Target, a hexapeptide repeat of succinyl-transferase from Bradyrhizobium: MVQLNVGFLARSLLGRPTCKLGQRAKLGWRARILNARESSEHIRIGRDSFVGGELFVFAHGGDIEIGRNCYIDVGTRIWSGGSIKIGDDVVIGPDVNIFDNHTHPLSTAARHAQIRSIFTIGHPKQIELAERPVVIGDGAQIGAGAIILRGVEIGPNVFVPPGSIVSKNITI

Starting binder, a nanobody: DVQLQESGGGLVQAGGSLRLSCAASGSILSFRLLGWWRQAPGKEREFVARIDRFGFTVLADSVKGRFTISIDSAENTLALQMNRLKPEDTAVYYCFALGRNPYWGQGTQVTVSS

In silico complex, binder last:
Amino acid sequence: MVQLNVGFLARSLLGRPTCKLGQRAKLGWRARILNARESSEHIRIGRDSFVGGELFVFAHGGDIEIGRNCYIDVGTRIWSGGSIKIGDDVVIGPDVNIFDNHTHPLSTAARHAQIRSIFTIGHPKQIELAERPVVIGDGAQIGAGAIILRGVEIGPNVFVPPGSIVSKNITI
Amino acid sequence: DVQLQESGGGLVQAGGSLRLSCAASGSILSFRLLGWWRQAPGKEREFVARIDRFGFTVLADSVKGRFTISIDSAENTLALQMNRLKPEDTAVYYCFALGRNPYWGQGTQVTVSS
Repeated sequence: MVQLNVGFLARSLLGRPTCKLGQRAKLGWRARILNARESSEHIRIGRDSFVGGELFVFAHGGDIEIGRNCYIDVGTRIWSGGSIKIGDDVVIGPDVNIFDNHTHPLSTAARHAQIRSIFTIGHPKQIELAERPVVIGDGAQIGAGAIILRGVEIGPNVFVPPGSIVSKNITI
Repeated sequence: DVQLQESGGGLVQAGGSLRLSCAASGSILSFRLLGWWRQAPGKEREFVARIDRFGFTVLADSVKGRFTISIDSAENTLALQMNRLKPEDTAVYYCFALGRNPYWGQGTQVTVSS
């Protein structure tokens, strides 16, 4: 038996999110918190932040930290098997993908296969995902449809244009 | 294409007030997020205030209790009411609107003299 029930668990917990919400933090009605590690400490959302997208922490490892005063729009996916840290005052547009692993959206079918494997196997073979930390600096702005690949650091107040595929650090 | 135009900047003495307005070429209620950022000389751009389409607001700690953000749907404008201004509030203030893409205004200068 495997964690294919993460989607069901998330739906059953919509009124009791499996994350730490800071004061006045809000989840959009379509937001999904998928915490396969089952500890709220692995998904933390700072005060006054809004999350309209999907936060997903894999069973084998993963940690998502979002600072204060952030705005994360609908359709955005933040999927962590290792560590993703988003600073304060960050604005992320719709349909952005931020992955600290090889689970990136090159195709829907490939994404679904990788997700099923992670939930089905649930063991230390996460080396196949090759997690590398992602850091998004304070005040950064991520345009719609951008893709932030594993190991990327985005500097403070950096603007990532819509549709960008970011494979290298952007510090200014 | 969306165009944003700020107005209402100027010179004011410390303790004074200013009201900034931002006009949009399209319906201002169509945006998912509206806000104000500012940039002082030699500093990075910093967040000031935001308001979403449902009226929920967030203000930076440095301006809480002094600034108020609002939407005037009748005038199709975003407003920033700035009270008890300090010299540290001196900056170019930029209107920001988030639809599918982020849009920025040209900026309006606010100068607070001591």

The site lies in the target's loops, where the nanobody meets acidic residues such as Asp48, Asp73 and Asp95 and nonpolar surfaces at Tyr71, Val91, Phe159 and Pro162. Nanobody numbering is sequential, not by an antibody scheme. Every structure and change in binding described here is computed, not measured.

Each variant is made from, and compared with, the working design: the best so far, initially the starting nanobody.

## Leucine 33 to tryptophan

Q: The binder's Leu33, in CDR1, rests against target Tyr71 and Val91. Does mutating leucine 33 to tryptophan give a poorer predicted binder?

A: Yes, a poorer one. The variant cannot be placed on the target with confidence, so its contacts are unknown. The double ring may be too bulky here.

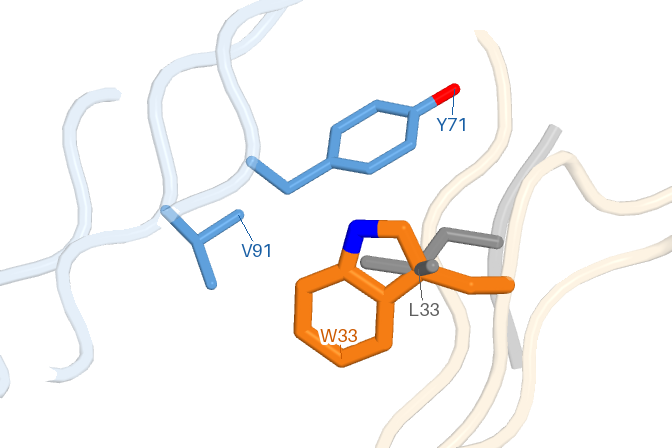
Leucine 33 to tryptophan beside Tyr71 and Val91, with the old side chain gray, the new one orange and target residues blue. These views use one predicted model apiece and draw its polar contacts as dashes; only those that persist from model to model count as bonds in the text.

## Arginine 100 to histidine

Q: In CDR3, binder Arg100 forms a salt bridge with target Asp95. Would changing arginine 100 to histidine strengthen binding?

A: No, it is predicted to weaken instead, and no reliable pose emerges. Histidine is shorter and mostly uncharged, so it probably cannot replace that bridge.

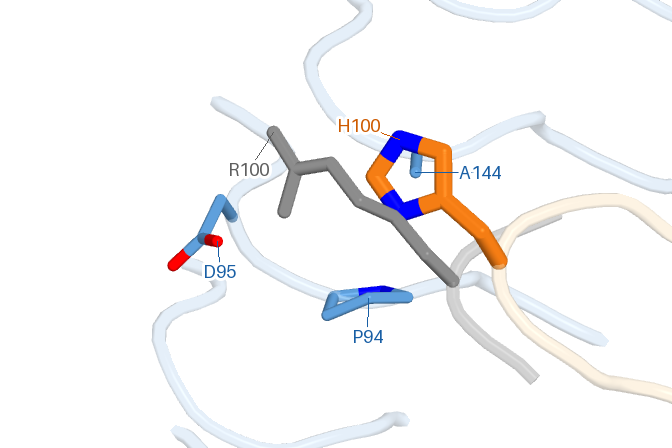
Arginine 100 to histidine, with target Pro94, Asp95 and Ala144.

## Leucine 33 to phenylalanine

Q: How does leucine 33 to phenylalanine, at the binder's contact with target Tyr71 and Val91, compare with the working design?

A: Its predicted affinity falls short, and its placement is uncertain. Phenylalanine is also hydrophobic, which suggests that shape matters as well.

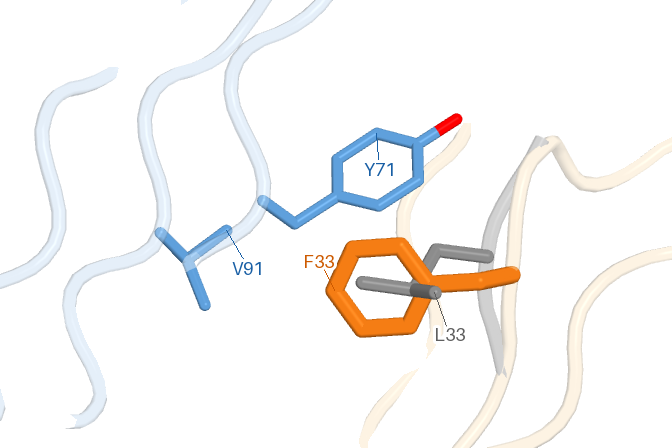
Leucine 33 to phenylalanine, with target Tyr71 and Val91.

## Leucine 98 to aspartate

Q: Binder Leu98, in CDR3, also touches target Tyr71 and Val91. Say we mutate leucine 98 to aspartate: gain, loss or no real change?

A: A predicted loss, with no dependable model of the complex. Burying a charge against nonpolar surface is likely to be costly.

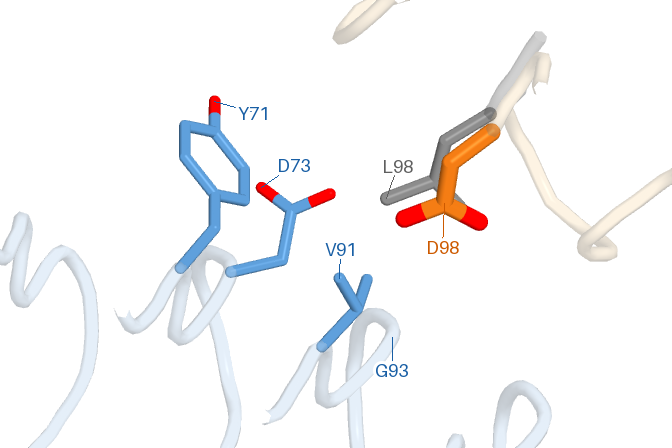
Leucine 98 to aspartate, with target Tyr71, Asp73, Val91 and Gly93.

## Leucine 33 to tyrosine

Q: Does leucine 33 to tyrosine, where the binder meets target Tyr71 and Val91, make for poorer binding?

A: Yes, by prediction, and the pose is again unresolved. Every aromatic tried here fares this way, hinting that a rigid ring does not fit.

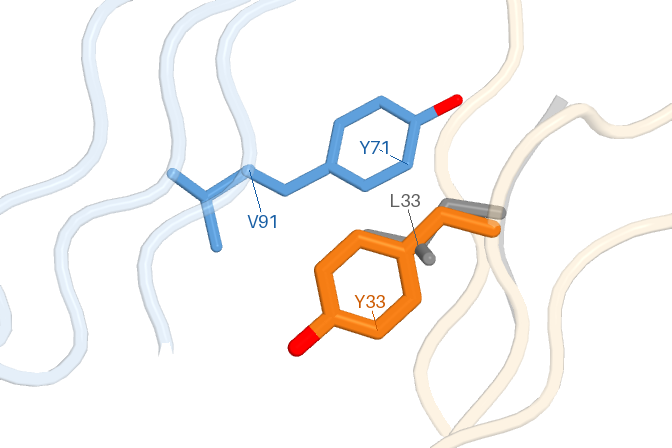
Leucine 33 to tyrosine, with target Tyr71 and Val91.

## Arginine 50 to phenylalanine

Q: Binder Arg50, in CDR2, hydrogen-bonds to the backbone of target Asp48. With arginine 50 to phenylalanine, would binding get stronger?

A: No, it is expected to weaken, and the variant has no trustworthy placement. Phenylalanine's side chain cannot donate that hydrogen bond, which may be the reason.

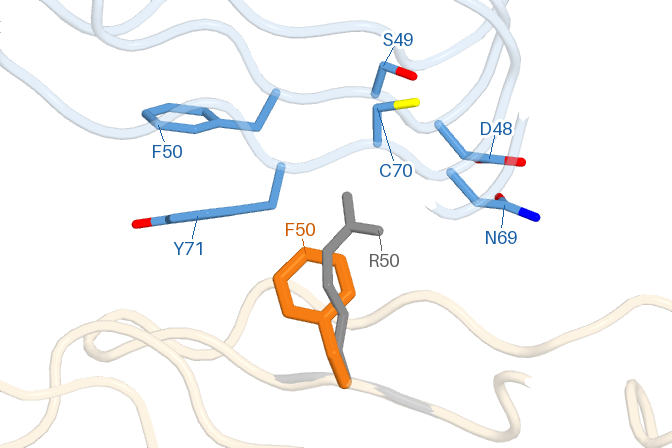
Arginine 50 to phenylalanine, overlaid on the earlier design's pose near target Asp48 and Asn69.

## Arginine 100 to aspartate

Q: Where does arginine 100 to aspartate, at the binder's salt bridge to target Asp95, stand against the working design?

A: It falls short in predicted affinity, without a clear pose. Reversing the charge plausibly turns attraction to Asp95 into repulsion.

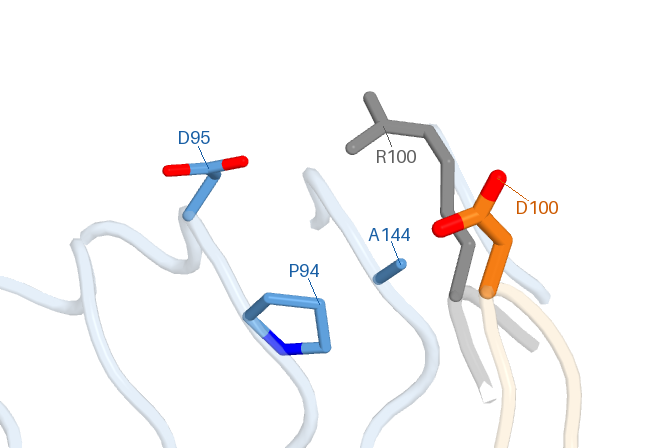
Arginine 100 to aspartate, with target Pro94, Asp95 and Ala144.

## Arginine 32 to asparagine

Q: Binder Arg32, in CDR1, lies against target Asp73 and makes a salt bridge with it. Is arginine 32 to asparagine a gain, a loss or neither?

A: A computed loss, and the binding arrangement is uncertain. Short, neutral asparagine probably lacks the reach and charge that suit Asp73.

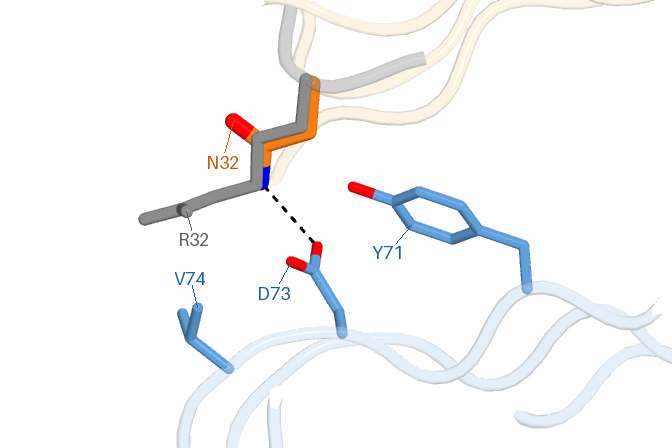
Arginine 32 to asparagine, with target Tyr71, Asp73 and Val74.

## Arginine 50 to lysine

Q: Is the binder poorer with arginine 50 to lysine, at its hydrogen bond to the target's Asp48 backbone?

A: Yes, it is predicted to be poorer, with no convincing pose. Lysine keeps the positive charge, so arginine's length and flat array of hydrogen-bond donors seem to matter.

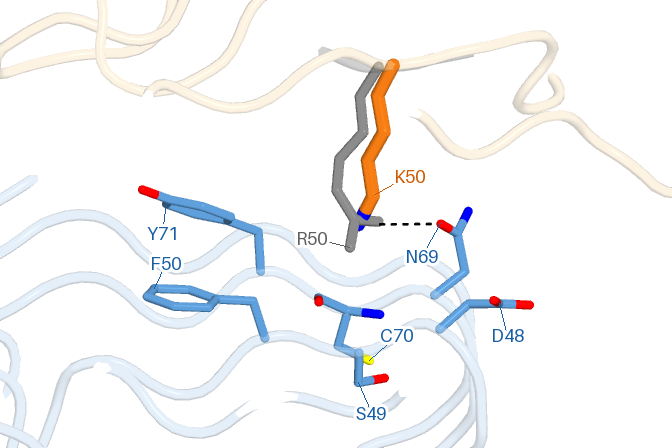
Arginine 50 to lysine, with target Asp48, Asn69 and their neighbors.

## Leucine 98 to methionine

Q: Binder Leu98 contacts target Tyr71 and Val91. Would leucine 98 to methionine tighten binding?

A: No, predicted binding stays about the same, and the mutation is not kept. Met98 touches Val91 but not Tyr71, while binder Asp61 comes near the like-charged target Asp48. A flexible nonpolar chain appears acceptable here without adding anything.

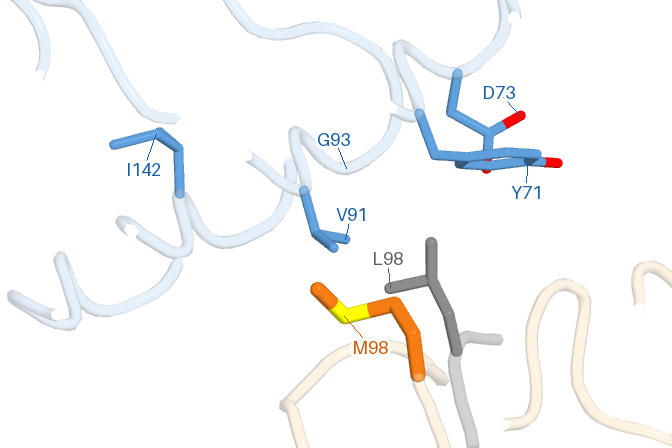
Leucine 98 to methionine, with target Tyr71, Val91 and Gly93.

## Leucine 98 to phenylalanine

Q: How does leucine 98 to phenylalanine, at that same contact with target Tyr71 and Val91, compare in affinity?

A: It is predicted to outperform the working design by a wide margin, and takes its place. Phe98 keeps Val91 and trades Tyr71 for target Gly93, while binder Arg100 gains contact with target Pro162. Glycine has no side chain, so it probably leaves a surface that a flat ring covers better than leucine or methionine can.

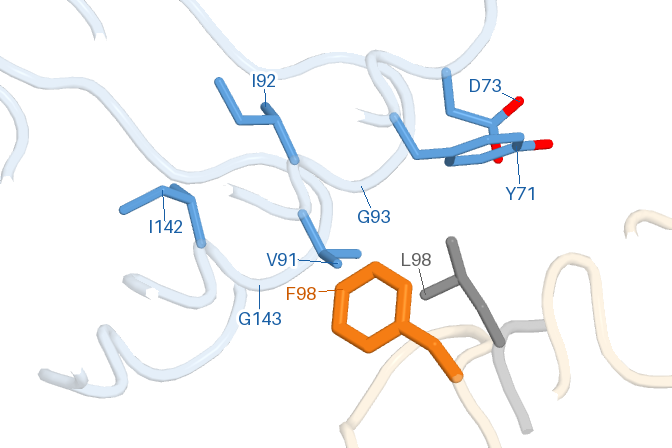
Leucine 98 to phenylalanine, with target Tyr71, Val91, Ile92 and Gly93.

## Leucine 33 to isoleucine

Q: Binder Leu33 still touches target Tyr71 and Val91. Say we add leucine 33 to isoleucine: gain, loss or no real change?

A: A predicted loss. Ile33 reaches only Tyr71. Binder Arg50 gains a hydrogen bond to the target's Asn69 backbone, but binder Arg100 leaves target Pro162. Isoleucine is leucine's size but branches nearer the backbone, so this position appears sensitive to shape as well as bulk.

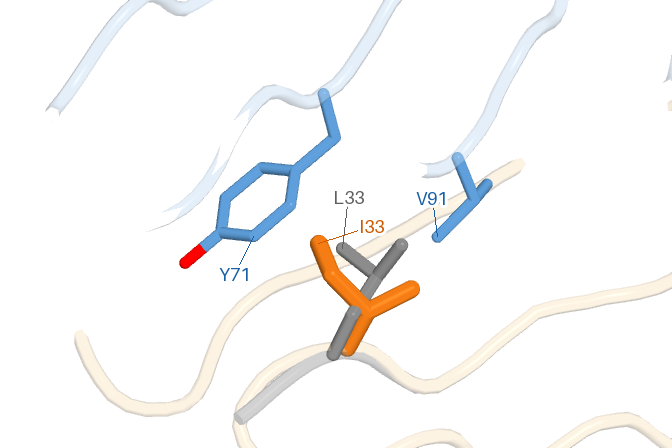
Leucine 33 to isoleucine, with target Tyr71 and Val91.

## Phenylalanine 54 to tyrosine

Q: In the working design, CDR2 residue Phe54 leans on target Gln3. Does phenylalanine 54 to tyrosine give a poorer binder?

A: No, an equivalent one by prediction, and it is not adopted. Tyr54 keeps the Gln3 contact, though binder Arg100 loses touch with target Pro162. The added hydroxyl seems to make little difference.

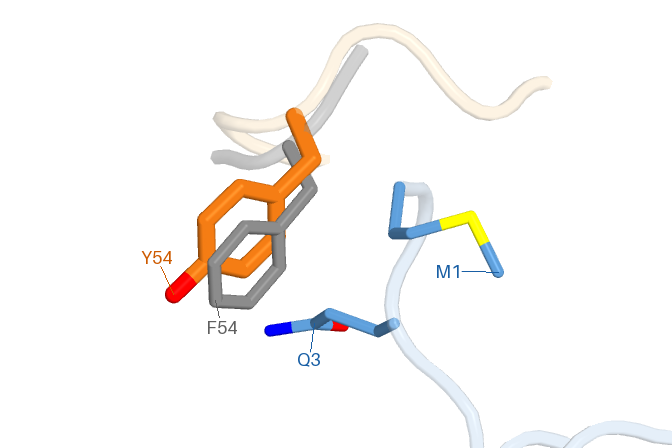
Phenylalanine 54 to tyrosine, with target Met1 and Gln3.

## Valine 58 to asparagine

Q: Binder Val58, in CDR2, sits against target Asp48. If the binder carried valine 58 to asparagine, would it bind more strongly?

A: No, predicted binding weakens sharply. Asn58 only grazes Asp48, and binder Arg100 loses a backbone hydrogen bond with target Ala144. Valine's close nonpolar fit may steady the wider interface, even though its partner is charged.

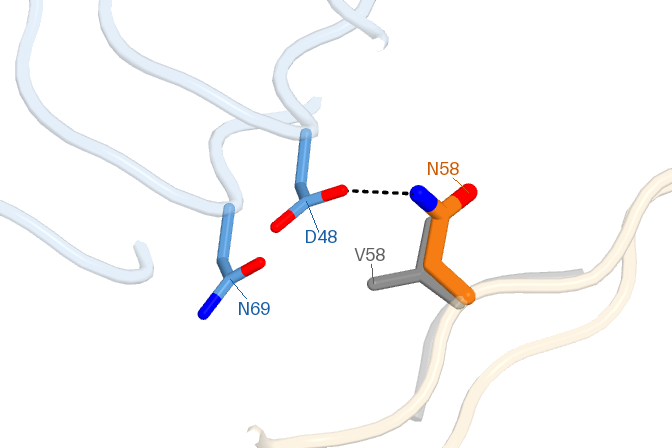
Valine 58 to asparagine, with target Asp48 and Asn69.

## Arginine 100 to tyrosine

Q: Binder Arg100 now lies against target Ala144 and Pro162, with a backbone-to-backbone hydrogen bond to Ala144. How does arginine 100 to tyrosine compare?

A: It falls short of the working design in predicted affinity. Tyr100 touches both residues, but the hydrogen bond is gone. Since a backbone bond needs no particular side chain, arginine may help indirectly by letting the loop sit well.

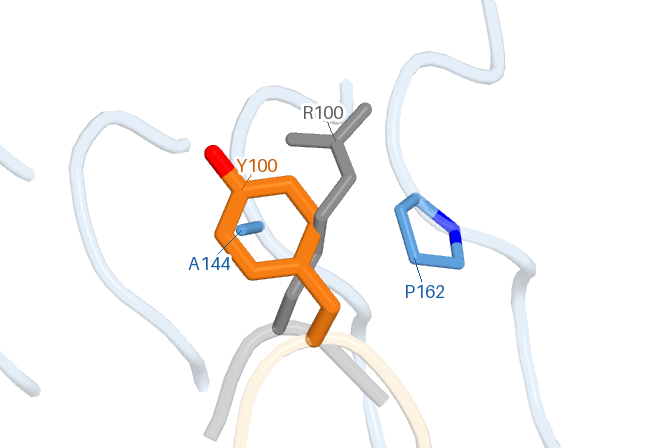
Arginine 100 to tyrosine, with target Ala144 and Pro162.

## Asparagine 101 to serine

Q: Binder Asn101, in CDR3, rests on target Pro162. Does asparagine 101 to serine bring a gain, a loss or no real change?

A: A predicted gain, and this variant becomes the working design. Ser101 only brushes target Phe159 and Pro162, and binder Arg100 loses its Pro162 contact. The contacts do not explain the improvement, though a smaller residue might ease crowding.

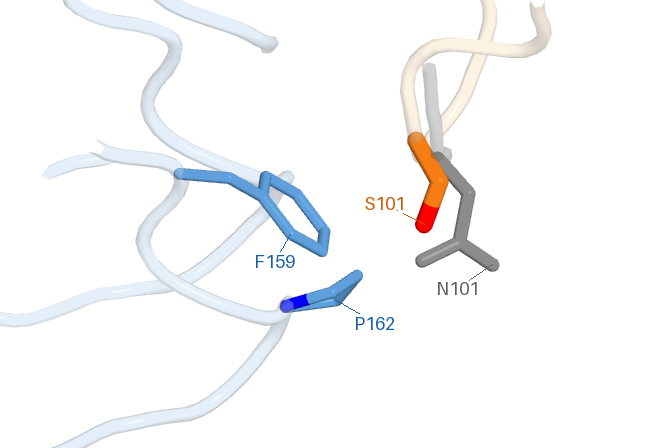
Asparagine 101 to serine, with target Phe159 and Pro162.

## Proline 102 to alanine

Q: Binder Pro102, also in CDR3, touches target Gln141 and Phe159. Is the proline 102 to alanine variant a poorer binder?

A: No, it is predicted to be better, and the mutation is carried forward. Ala102 keeps both partners. Binder Val58 gains contact with target Asn69, while binder Leu33 leaves target Val91. Removing proline's backbone constraint may let the loop settle more comfortably.

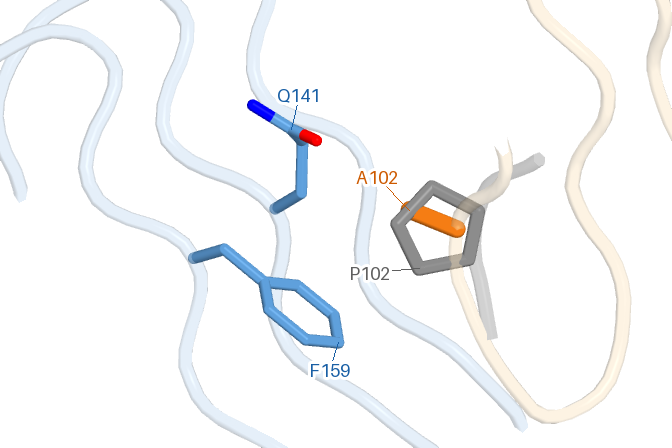
Proline 102 to alanine, with target Gln141 and Phe159.

## Arginine 50 to aspartate

Q: Binder Arg50 now hydrogen-bonds to target Asn69 as well as the Asp48 backbone. Would arginine 50 to aspartate strengthen binding?

A: No, it is predicted to weaken greatly, with no credible pose. Like the other replacements, aspartate lacks arginine's far-reaching group of donors, and it may also repel Asp48.

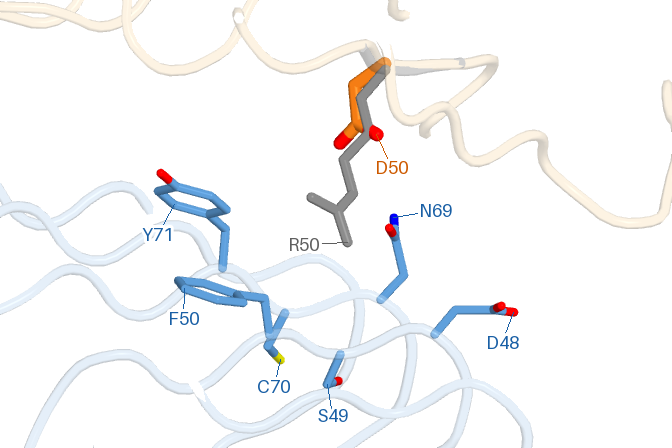
Arginine 50 to aspartate, overlaid on the earlier design's pose near target Asp48 and Asn69.

## The resulting design

The best design combines leucine 98 to phenylalanine, asparagine 101 to serine and proline 102 to alanine, all in CDR3. It is predicted to bind far better than the starting nanobody, and its interface is modelled with confidence.

Final sequence: DVQLQESGGGLVQAGGSLRLSCAASGSILSFRLLGWWRQAPGKEREFVARIDRFGFTVLADSVKGRFTISIDSAENTLALQMNRLKPEDTAVYYCFAFGRSAYWGQGTQVTVSS

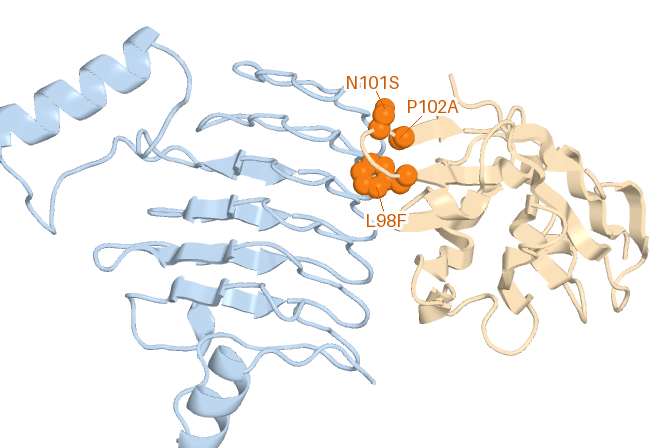
The whole final complex, with the target pale blue, the binder pale orange and the side chains that differ from the start as orange spheres.

## What this target wants

The predictions favor a flat, hydrophobic ring at binder position 98, where phenylalanine ends up covering target Val91, Ile92 and Gly93. They also favor small residues further along CDR3: serine at 101 against target Pro162, and alanine at 102 against target Gln141 and Phe159.

Around these, they favor keeping the binder's arginines: Arg32 for its salt bridge to target Asp73, Arg50 for hydrogen bonds to target Asp48 and Asn69, and Arg100 against target Ala144. Aliphatic side chains suit two other binder positions, Leu33 on target Tyr71 and Val58 on target Asp48 and Asn69. Position 54 accepts phenylalanine or tyrosine. The binder's Trp37, Phe47, Phe56, Asp61, Phe96 and Trp104 also contact the target, but their alternatives are untested.

The changes to avoid, by these predictions, are aromatics or isoleucine at 33, aspartate at 50, 98 or 100, asparagine at 32 or 58, histidine or tyrosine at 100, and phenylalanine or even lysine at 50.